# Side-chain requirements of a minibinder against a bacterial ABM domain

A histidine is the only helical residue in the binding site on this bacterial ABM domain-containing protein; strands and loops supply the rest. The binder is a 64-residue miniprotein. All structures and binding effects described here are computed predictions, not measurements.

Target sequence: MIVLTGILRCATQAEADIVRRLLPEHTRLTHAETGCLAFEVTVTDDPLIWRVEEQFSDRETFAAHQQRTRASAWGEATRAIVREYEITEVNAE

Starting binder: QNRYLSPQGKKFAKKVYDQIKKSGDKELEKLFKKFLRLLKAGKISAVEFIRKLVELIQELRKKQ

Backbone model:
Amino acid sequence: MIVLTGILRCATQAEADIVRRLLPEHTRLTHAETGCLAFEVTVTDDPLIWRVEEQFSDRETFAAHQQRTRASAWGEATRAIVREYEITEVNAE
Amino acid sequence: QNRYLSPQGKKFAKKVYDQIKKSGDKELEKLFKKFLRLLKAGKISAVEFIRKLVELIQELRKKQ
């Protein structure tokens, strides 16, 4: 299993507004992906900082998610937003 | 609520519960129910919940 945790660090309110506007559909599409077990993006006490937590079945389904995300309206509109992520593999064995 | 498990995450959770029930291990069943309560109360995230369930399956396998 692949776990991603971290934050989206928005530089401006305009970037945070993009996240807020596009996140519902991005979340819906991500939850529909075959390998998505969990996906959450939530604002913190700082309105520019968004907590990100994701879990996928394996490296292949995670890579498919990254590819779809990069090509999506979300990926295009949020490309400049700083990501501070940690990616770990959790062994089911 | 909507930030919780995906459909596939819910299916995984059901599979874990069914395996624990089949084993008859009451201690693991109590732990599963505890983690589900914490998830529903918003005290752990969906990612944390899945991690805990993986630990339960690993523990079940060790008891063979």

Initially, binder S6 hydrogen-bonds to the backbone of target C36 and L37, beside the histidine, H31. In the binder's first helix, F12 rests on target M1. Along its third, V47 lies against the target strand around E53, I50 meets M1 and Q55, and V54 meets M1 and A92. Each variant is compared with its parent, the best design so far.

## 1. L5E+A46S+Q58M

With L5E+A46S+Q58M installed, the binder is predicted to be far superior, and it becomes the parent. In the binder's opening loop, L5 grazes target L37, whereas E5 packs against H31. The third-helix residues remain peripheral, S46 near target A38 and Q55, and M58 near V90 and N91. Elsewhere, binder F12 gains target L37 and A92, S6 loosens from L37, and S45 switches its hydrogen bond from E53 to E40. Better burial of F12 may contribute, but no single mutation can be credited.

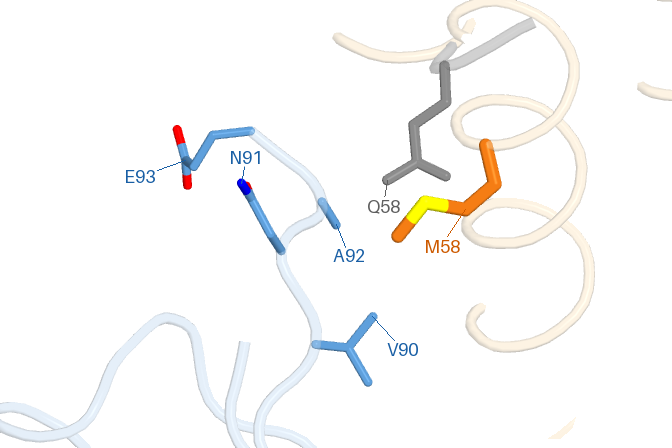
Q58M beside target V90, N91, A92 and E93, with the old side chain gray, the new one orange and target residues blue. The close-ups each come from a single predicted structure, whose polar contacts are dashed; some don't hold up in repeat predictions, and the text doesn't count them.

## 2. R61K

The R61K change seems to do nothing to predicted binding, so the parent stays. In the third helix, arginine hydrogen-bonds to the backbone of target N91 and E93 and rests on A92. Lysine instead forms a salt bridge with E93, plausibly an even exchange.

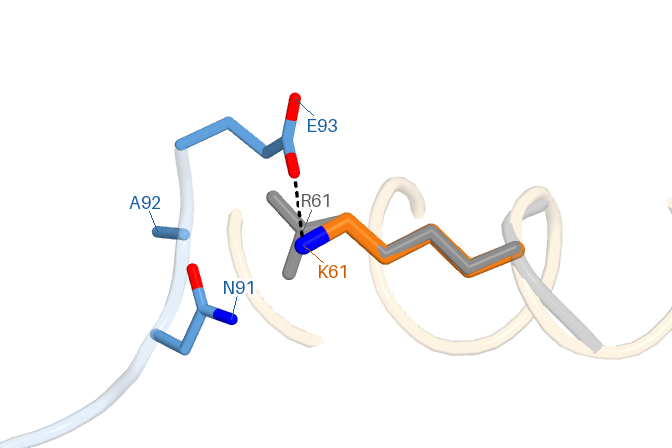
R61K beside target N91, A92 and E93.

## 3. G9A+F12L

G9A+F12L, when placed in the parent, shifts predicted binding very unfavorably, leaving no reliable pose. In the parent's first helix, G9 skims target C36 and L37, while F12 packs against L37 and A92. An added methyl group may crowd the target loop, or leucine may fail to fill the ring's space.

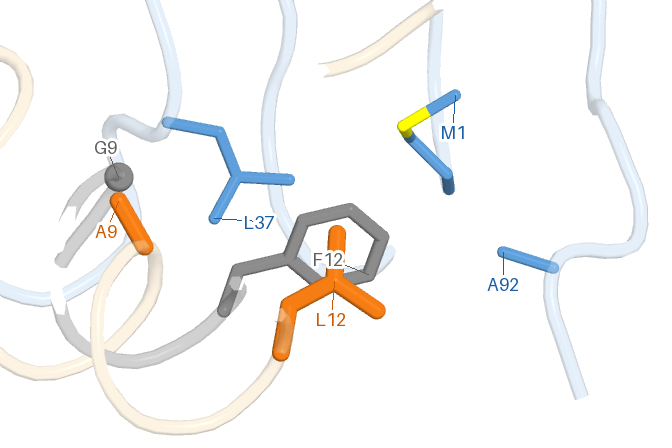
F12L and G9A with target M1, L37 and A92.

## 4. S6T

With S6T installed, the binder is expected to be superior, and the mutation is carried forward. In the opening loop, serine touches target H31 and hydrogen-bonds to the backbone of H31 and C36. Threonine bonds to the backbone of C36 and L37 and packs against H31 and C36, suggesting that its methyl group adds packing while its hydroxyl remains anchored. Binder Q8 also gains target G35, L37 and S57, although F12 loses L37.

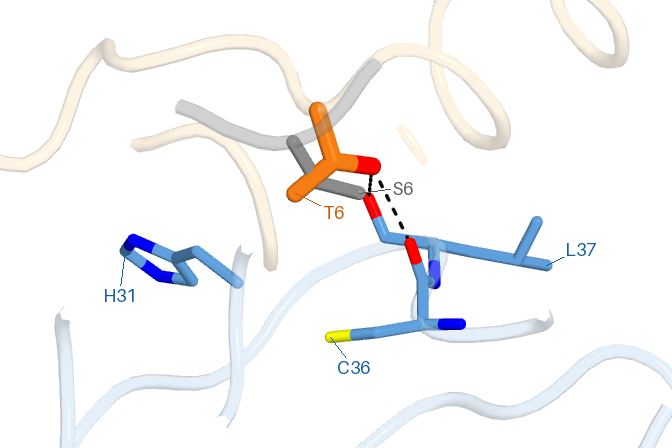
S6T against target H31, C36 and L37.

## 5. Q8L+R61T

The Q8L+R61T change seems to hurt predicted binding severely, and no dependable complex emerges. Leucine cannot reproduce the hydrogen bond from binder Q8 to target S57, and threonine is probably too short to reach target N91 and E93 as arginine does. This variant alone cannot separate the effects.

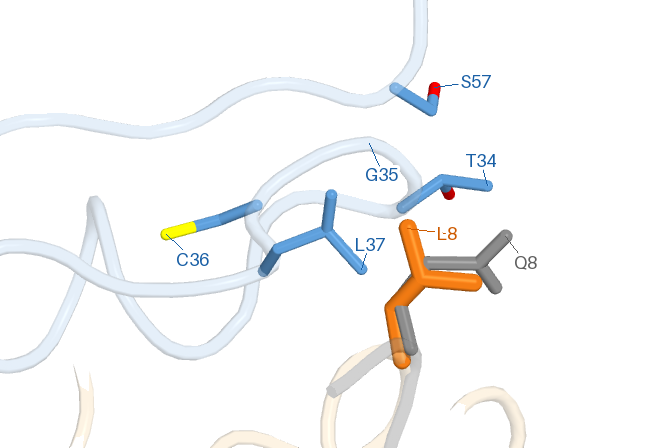
Q8L near target T34, G35, C36, L37 and S57.

## 6. P7N+Q8Y+R61Y

Placed in the parent, P7N+Q8Y+R61Y sharply weakens modelled binding, and the binder's position becomes uncertain. The variant replaces a rigid proline near target H31, adds a bulky ring by G35 and L37, and removes the arginine bonded to N91 and E93. Any of these could contribute.

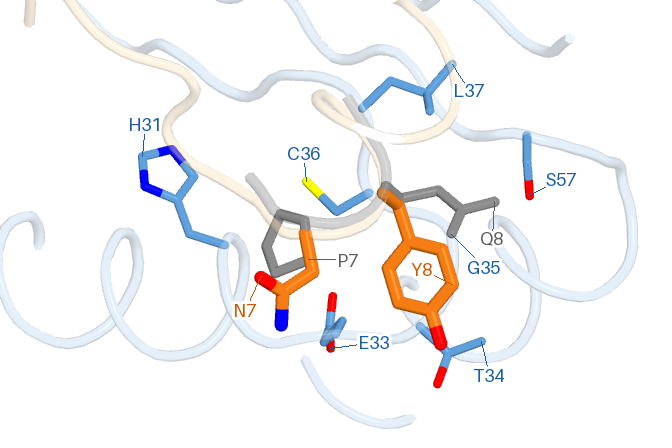
Q8Y and P7N near target H31, G35, L37 and S57.

## 7. S45P

With S45P installed, the binder is predicted to be far inferior, with no trustworthy pose. Binder S45, in the loop just before the third helix, hydrogen-bonds to target E40. Proline has no donor for that carboxylate and also restricts the backbone, either of which could explain the loss.

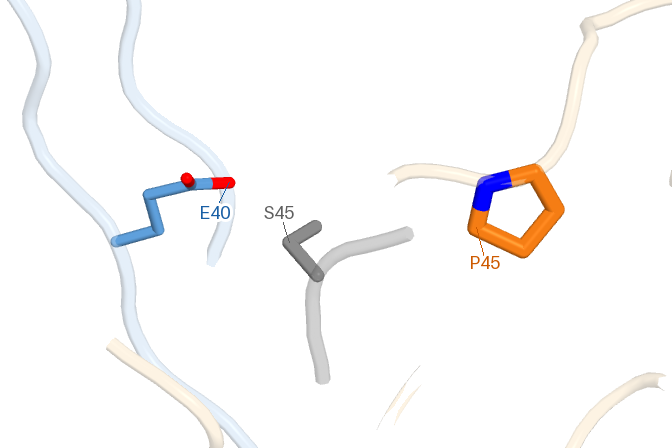
S45P near target E40, with the variant laid onto the parent's pose.

## 8. Q8A

The Q8A change appears neutral for computed binding and is not retained here. Alanine keeps target G35 but gives up L37 and the hydrogen bond to S57, while binder V47 loses target F39 and E40. The glutamine's longer reach seems dispensable.

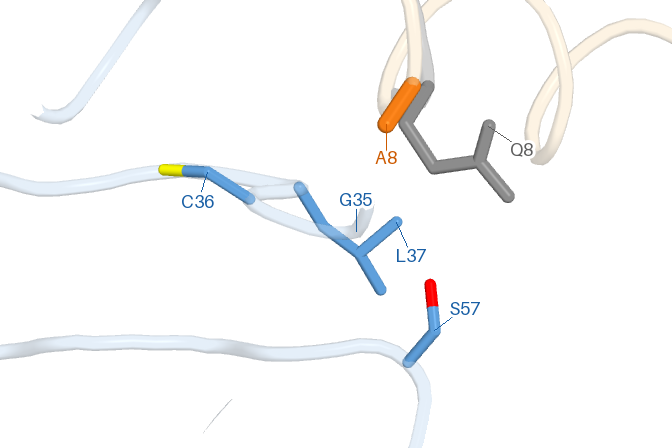
Q8A beside target G35, C36, L37 and S57.

## 9. T6S+I57Y

T6S+I57Y, introduced into the parent, greatly lowers predicted binding and yields no credible pose. Serine reverses the favorable threonine mutation beside target H31 and C36. In the third helix, tyrosine may be too large for the space where binder I57 meets target A92, though its share of the loss is unknown.

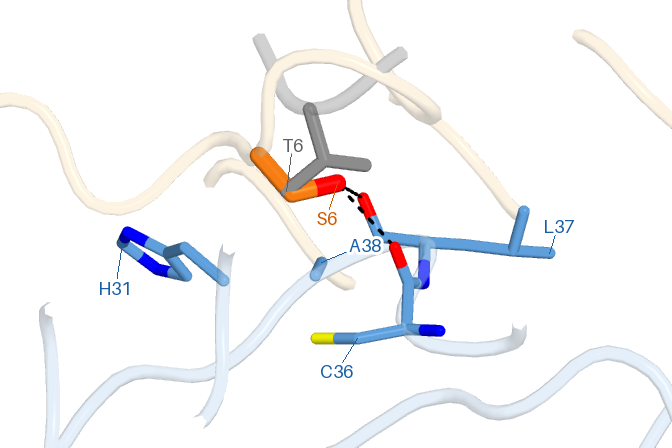
T6S beside target H31, C36, L37 and A38.

## 10. I57V

With I57V installed, the binder is modelled as equivalent, and the parent stands. Valine still packs against target A92, so a smaller branched side chain appears sufficient. Binder Q8 loses target L37 and S57 without evident cost.

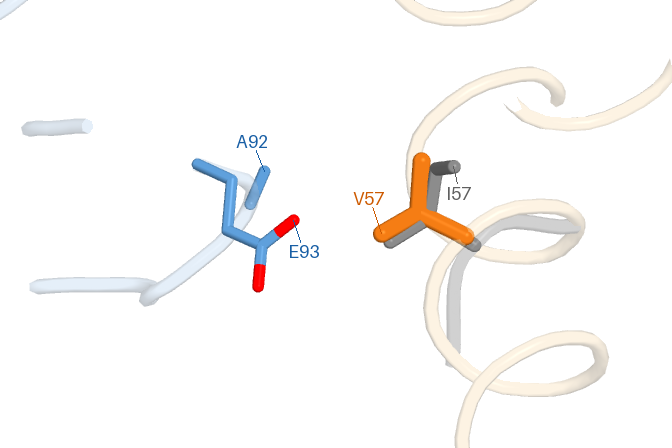
I57V next to target A92 and E93.

## 11. Y4R+V47L

The Y4R+V47L change is predicted to hurt greatly, and the binder cannot be placed with confidence. In the parent, loop residue Y4 lies on target H31, while V47 nestles among A38, F39, E40, E53 and Q55. Leucine may overfill that space, or arginine may poorly replace aromatic packing on the histidine.

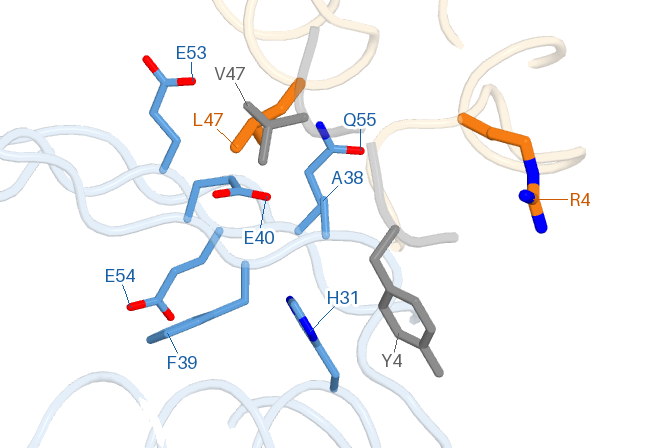
V47L and Y4R with target H31, A38, F39, E40, E53 and Q55.

## 12. R61K

R61K, now placed in the parent carrying T6, again leaves predicted binding where it was and is not adopted. Lysine loses arginine's packing on target A92 and E93 but preserves the hydrogen bonds to the N91 and E93 backbone. A long, positively charged donor appears to be enough.

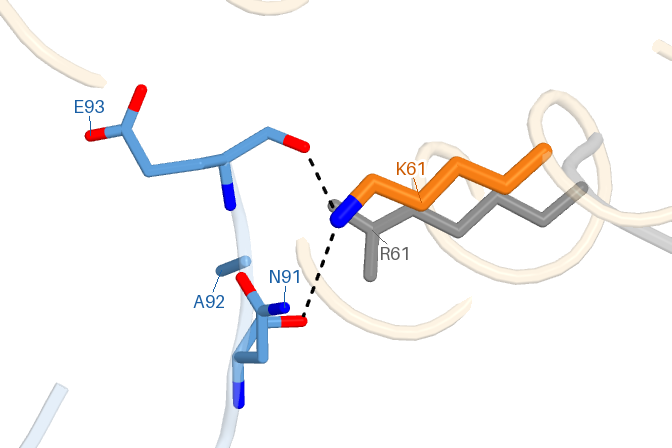
R61K alongside target N91, A92 and E93.

## 13. N2F+I50M+R61L

With N2F+I50M+R61L installed, the binder is expected to be much poorer, and its pose is unresolved. Nonpolar side chains cannot supply the hydrogen bonds from binder N2 to target E40 or from binder R61 to target N91 and E93. Methionine may also fit target M1 and Q55 less well than isoleucine does. The contributions remain entangled.

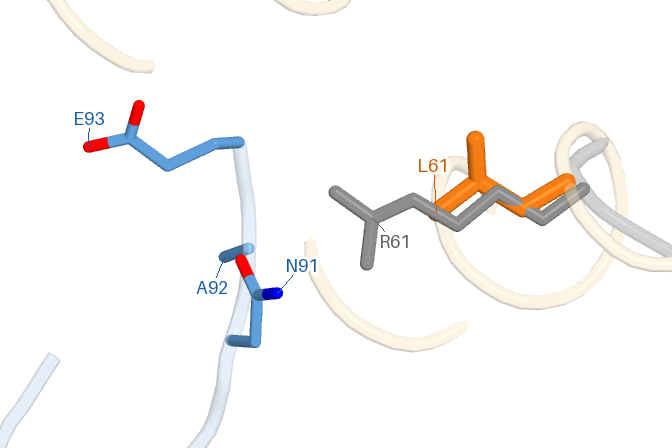
R61L near target N91, A92 and E93, with the variant laid onto the parent's pose.

## 14. Q8L

The Q8L change alone seems to make no difference to modelled binding, so the parent remains. Leucine trades the hydrogen bond to target S57 for packing along G35, C36 and L37. Binder T6 and F12 gain packing on target L37, while I57 and R61 lose A92. This tolerance implicates R61T, alone or in combination, in the loss in variant 5.

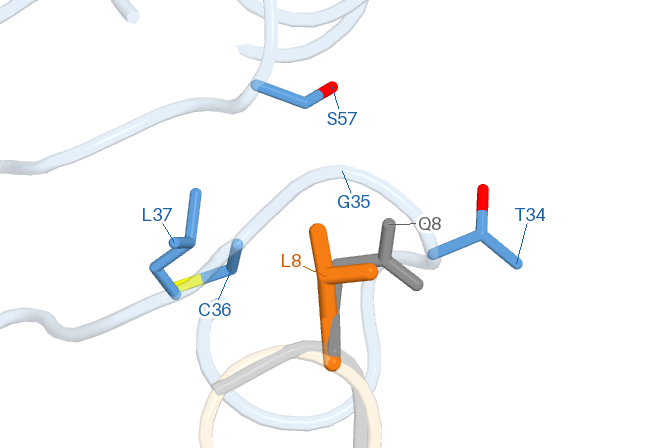
Q8L with target T34, G35, C36, L37 and S57.

## 15. Q8V

Q8V, when placed in the parent, leaves computed binding essentially unchanged and is set aside. Valine lies along target T34 through L37 without glutamine's bond to S57. Binder T6 and F12 again pick up target L37, and I57 loses A92. This position evidently accepts several aliphatic shapes.

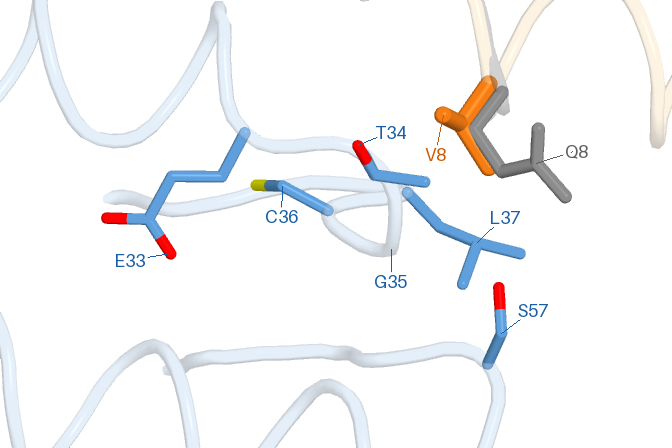
Q8V beside target E33 through L37 and S57.

## 16. T6S+F12V+I50A

With T6S+F12V+I50A installed, the binder is predicted to be far weaker, and its pose shifts. Binder S6 merely brushes target T34, lacking threonine's backbone bonds. V12 keeps target M1 but exchanges A92 for L37 and S57, and A50 keeps Q55 but loses M1. Binder R3 replaces Y4 against target H31. Shrinking these side chains together probably removes bulk that holds the original arrangement.

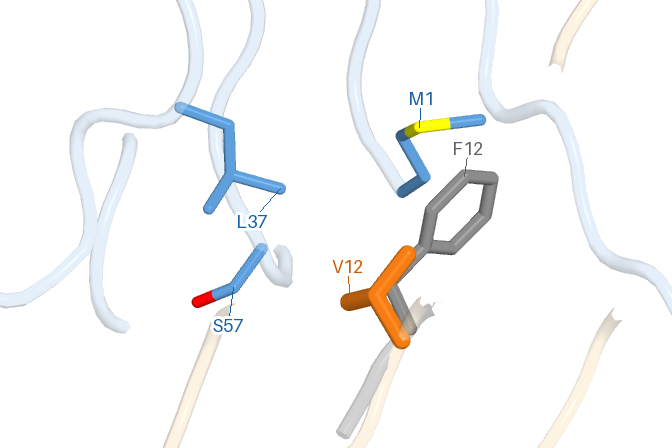
F12V with target M1, L37 and S57, with the parent laid onto the new pose.

## 17. G9D+I50L

The G9D+I50L change seems to harm predicted binding badly, giving no convincing complex. Aspartate introduces bulk and charge where binder G9 approaches target C36 and L37, and leucine alters the branching presented to target M1 and Q55. Crowding at binder position 9 would also fit variant 3, but neither variant isolates it.

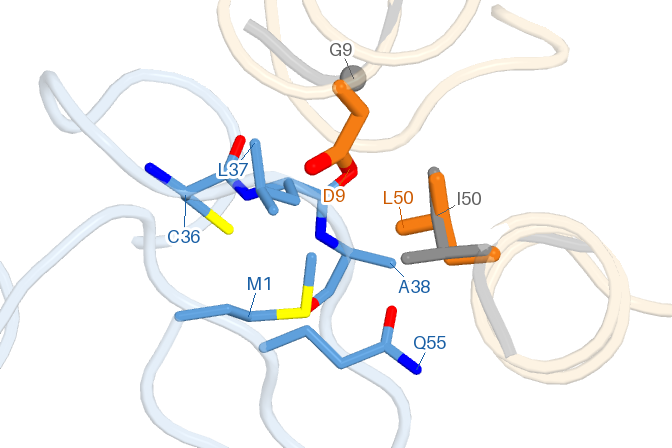
I50L and G9D near target M1, C36, L37, A38 and Q55, with the variant laid onto the parent's pose.

## 18. V47T

V47T, placed in the parent, shifts predicted binding unfavorably. Threonine keeps valine's contacts with target A38, F39, E40, E53 and Q55, and even adds a hydrogen bond to E40. That bond may not repay the cost of removing water from the hydroxyl. Elsewhere, binder Q8 moves from target L37 and S57 to T34, and R61 loses packing on E93.

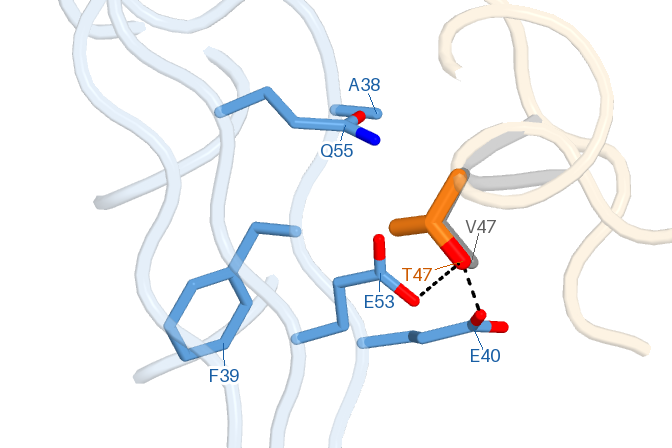
V47T among target A38, F39, E40, E53 and Q55.

## 19. Q8A+Q19K

With Q8A+Q19K installed, the binder is predicted to be superior, and both mutations are kept. Binder A8 retains only target G35, while K19 in the first helix, like the glutamine before it, scarcely reaches target E93. Binder R61 gains packing and a hydrogen bond with target N91 but leaves A92. Because Q8A alone is neutral in the same parent, the gain points to Q19K, possibly in concert with alanine. Direct contacts at position 19 do not explain it; longer-range attraction to E93 might.

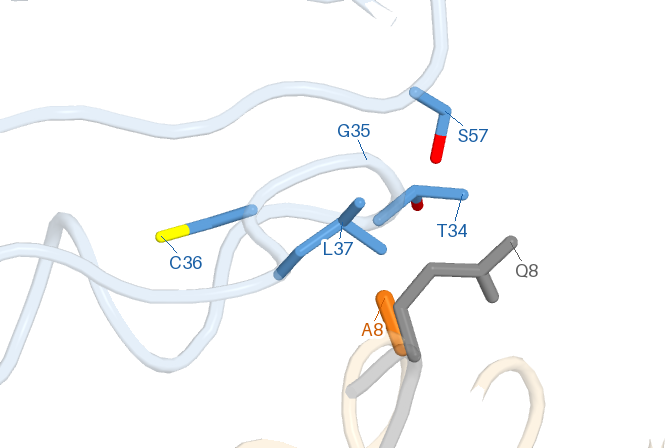
Q8A near target T34, G35, C36, L37 and S57.

## What the target wants from a binder

The best design carries L5E+S6T+Q8A+Q19K+A46S+Q58M. Its interface is confidently modelled, and it is predicted to bind far better than the starting design.

Final binder: QNRYETPAGKKFAKKVYDKIKKSGDKELEKLFKKFLRLLKAGKISSVEFIRKLVELIMELRKKQ

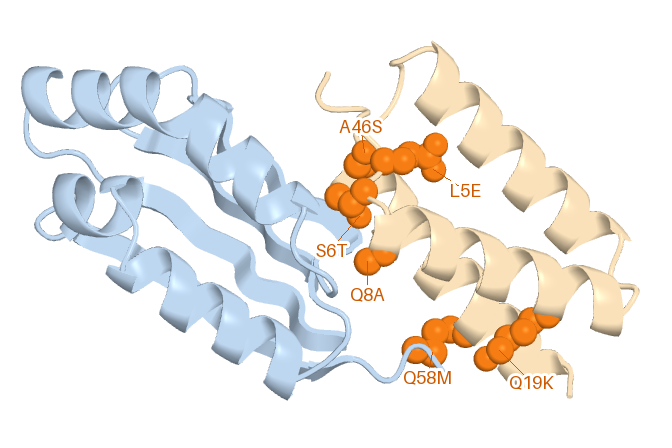
The final complex, with the target pale blue, the binder pale orange and side chains that differ from the start as orange spheres.

The predictions favor a hydrophobic center, with binder F12, I50 and V54 gathered on target M1 and V47 seated against A38, E40, E53 and Q55. Despite its polar neighbors, position 47 prefers valine to threonine. At binder position 57, either isoleucine or valine covers target A92.

Around this center, they favor polar anchors: threonine at position 6 for the backbone of target C36 and L37, serine at 45 for E40, and arginine or lysine at 61 for N91 and E93. Binder Y4 packs against target H31, and binder R51 forms a salt bridge with target E53. Lysine at 19 appears helpful alongside A8, while position 8 accepts glutamine, alanine, leucine or valine.

The clearest mutations to avoid are S45P and, less severely, V47T. The predictions also argue against replacing G9, shrinking F12, reshaping I50 or removing the positive charge at 61, although each of those warnings rests on variants with several mutations.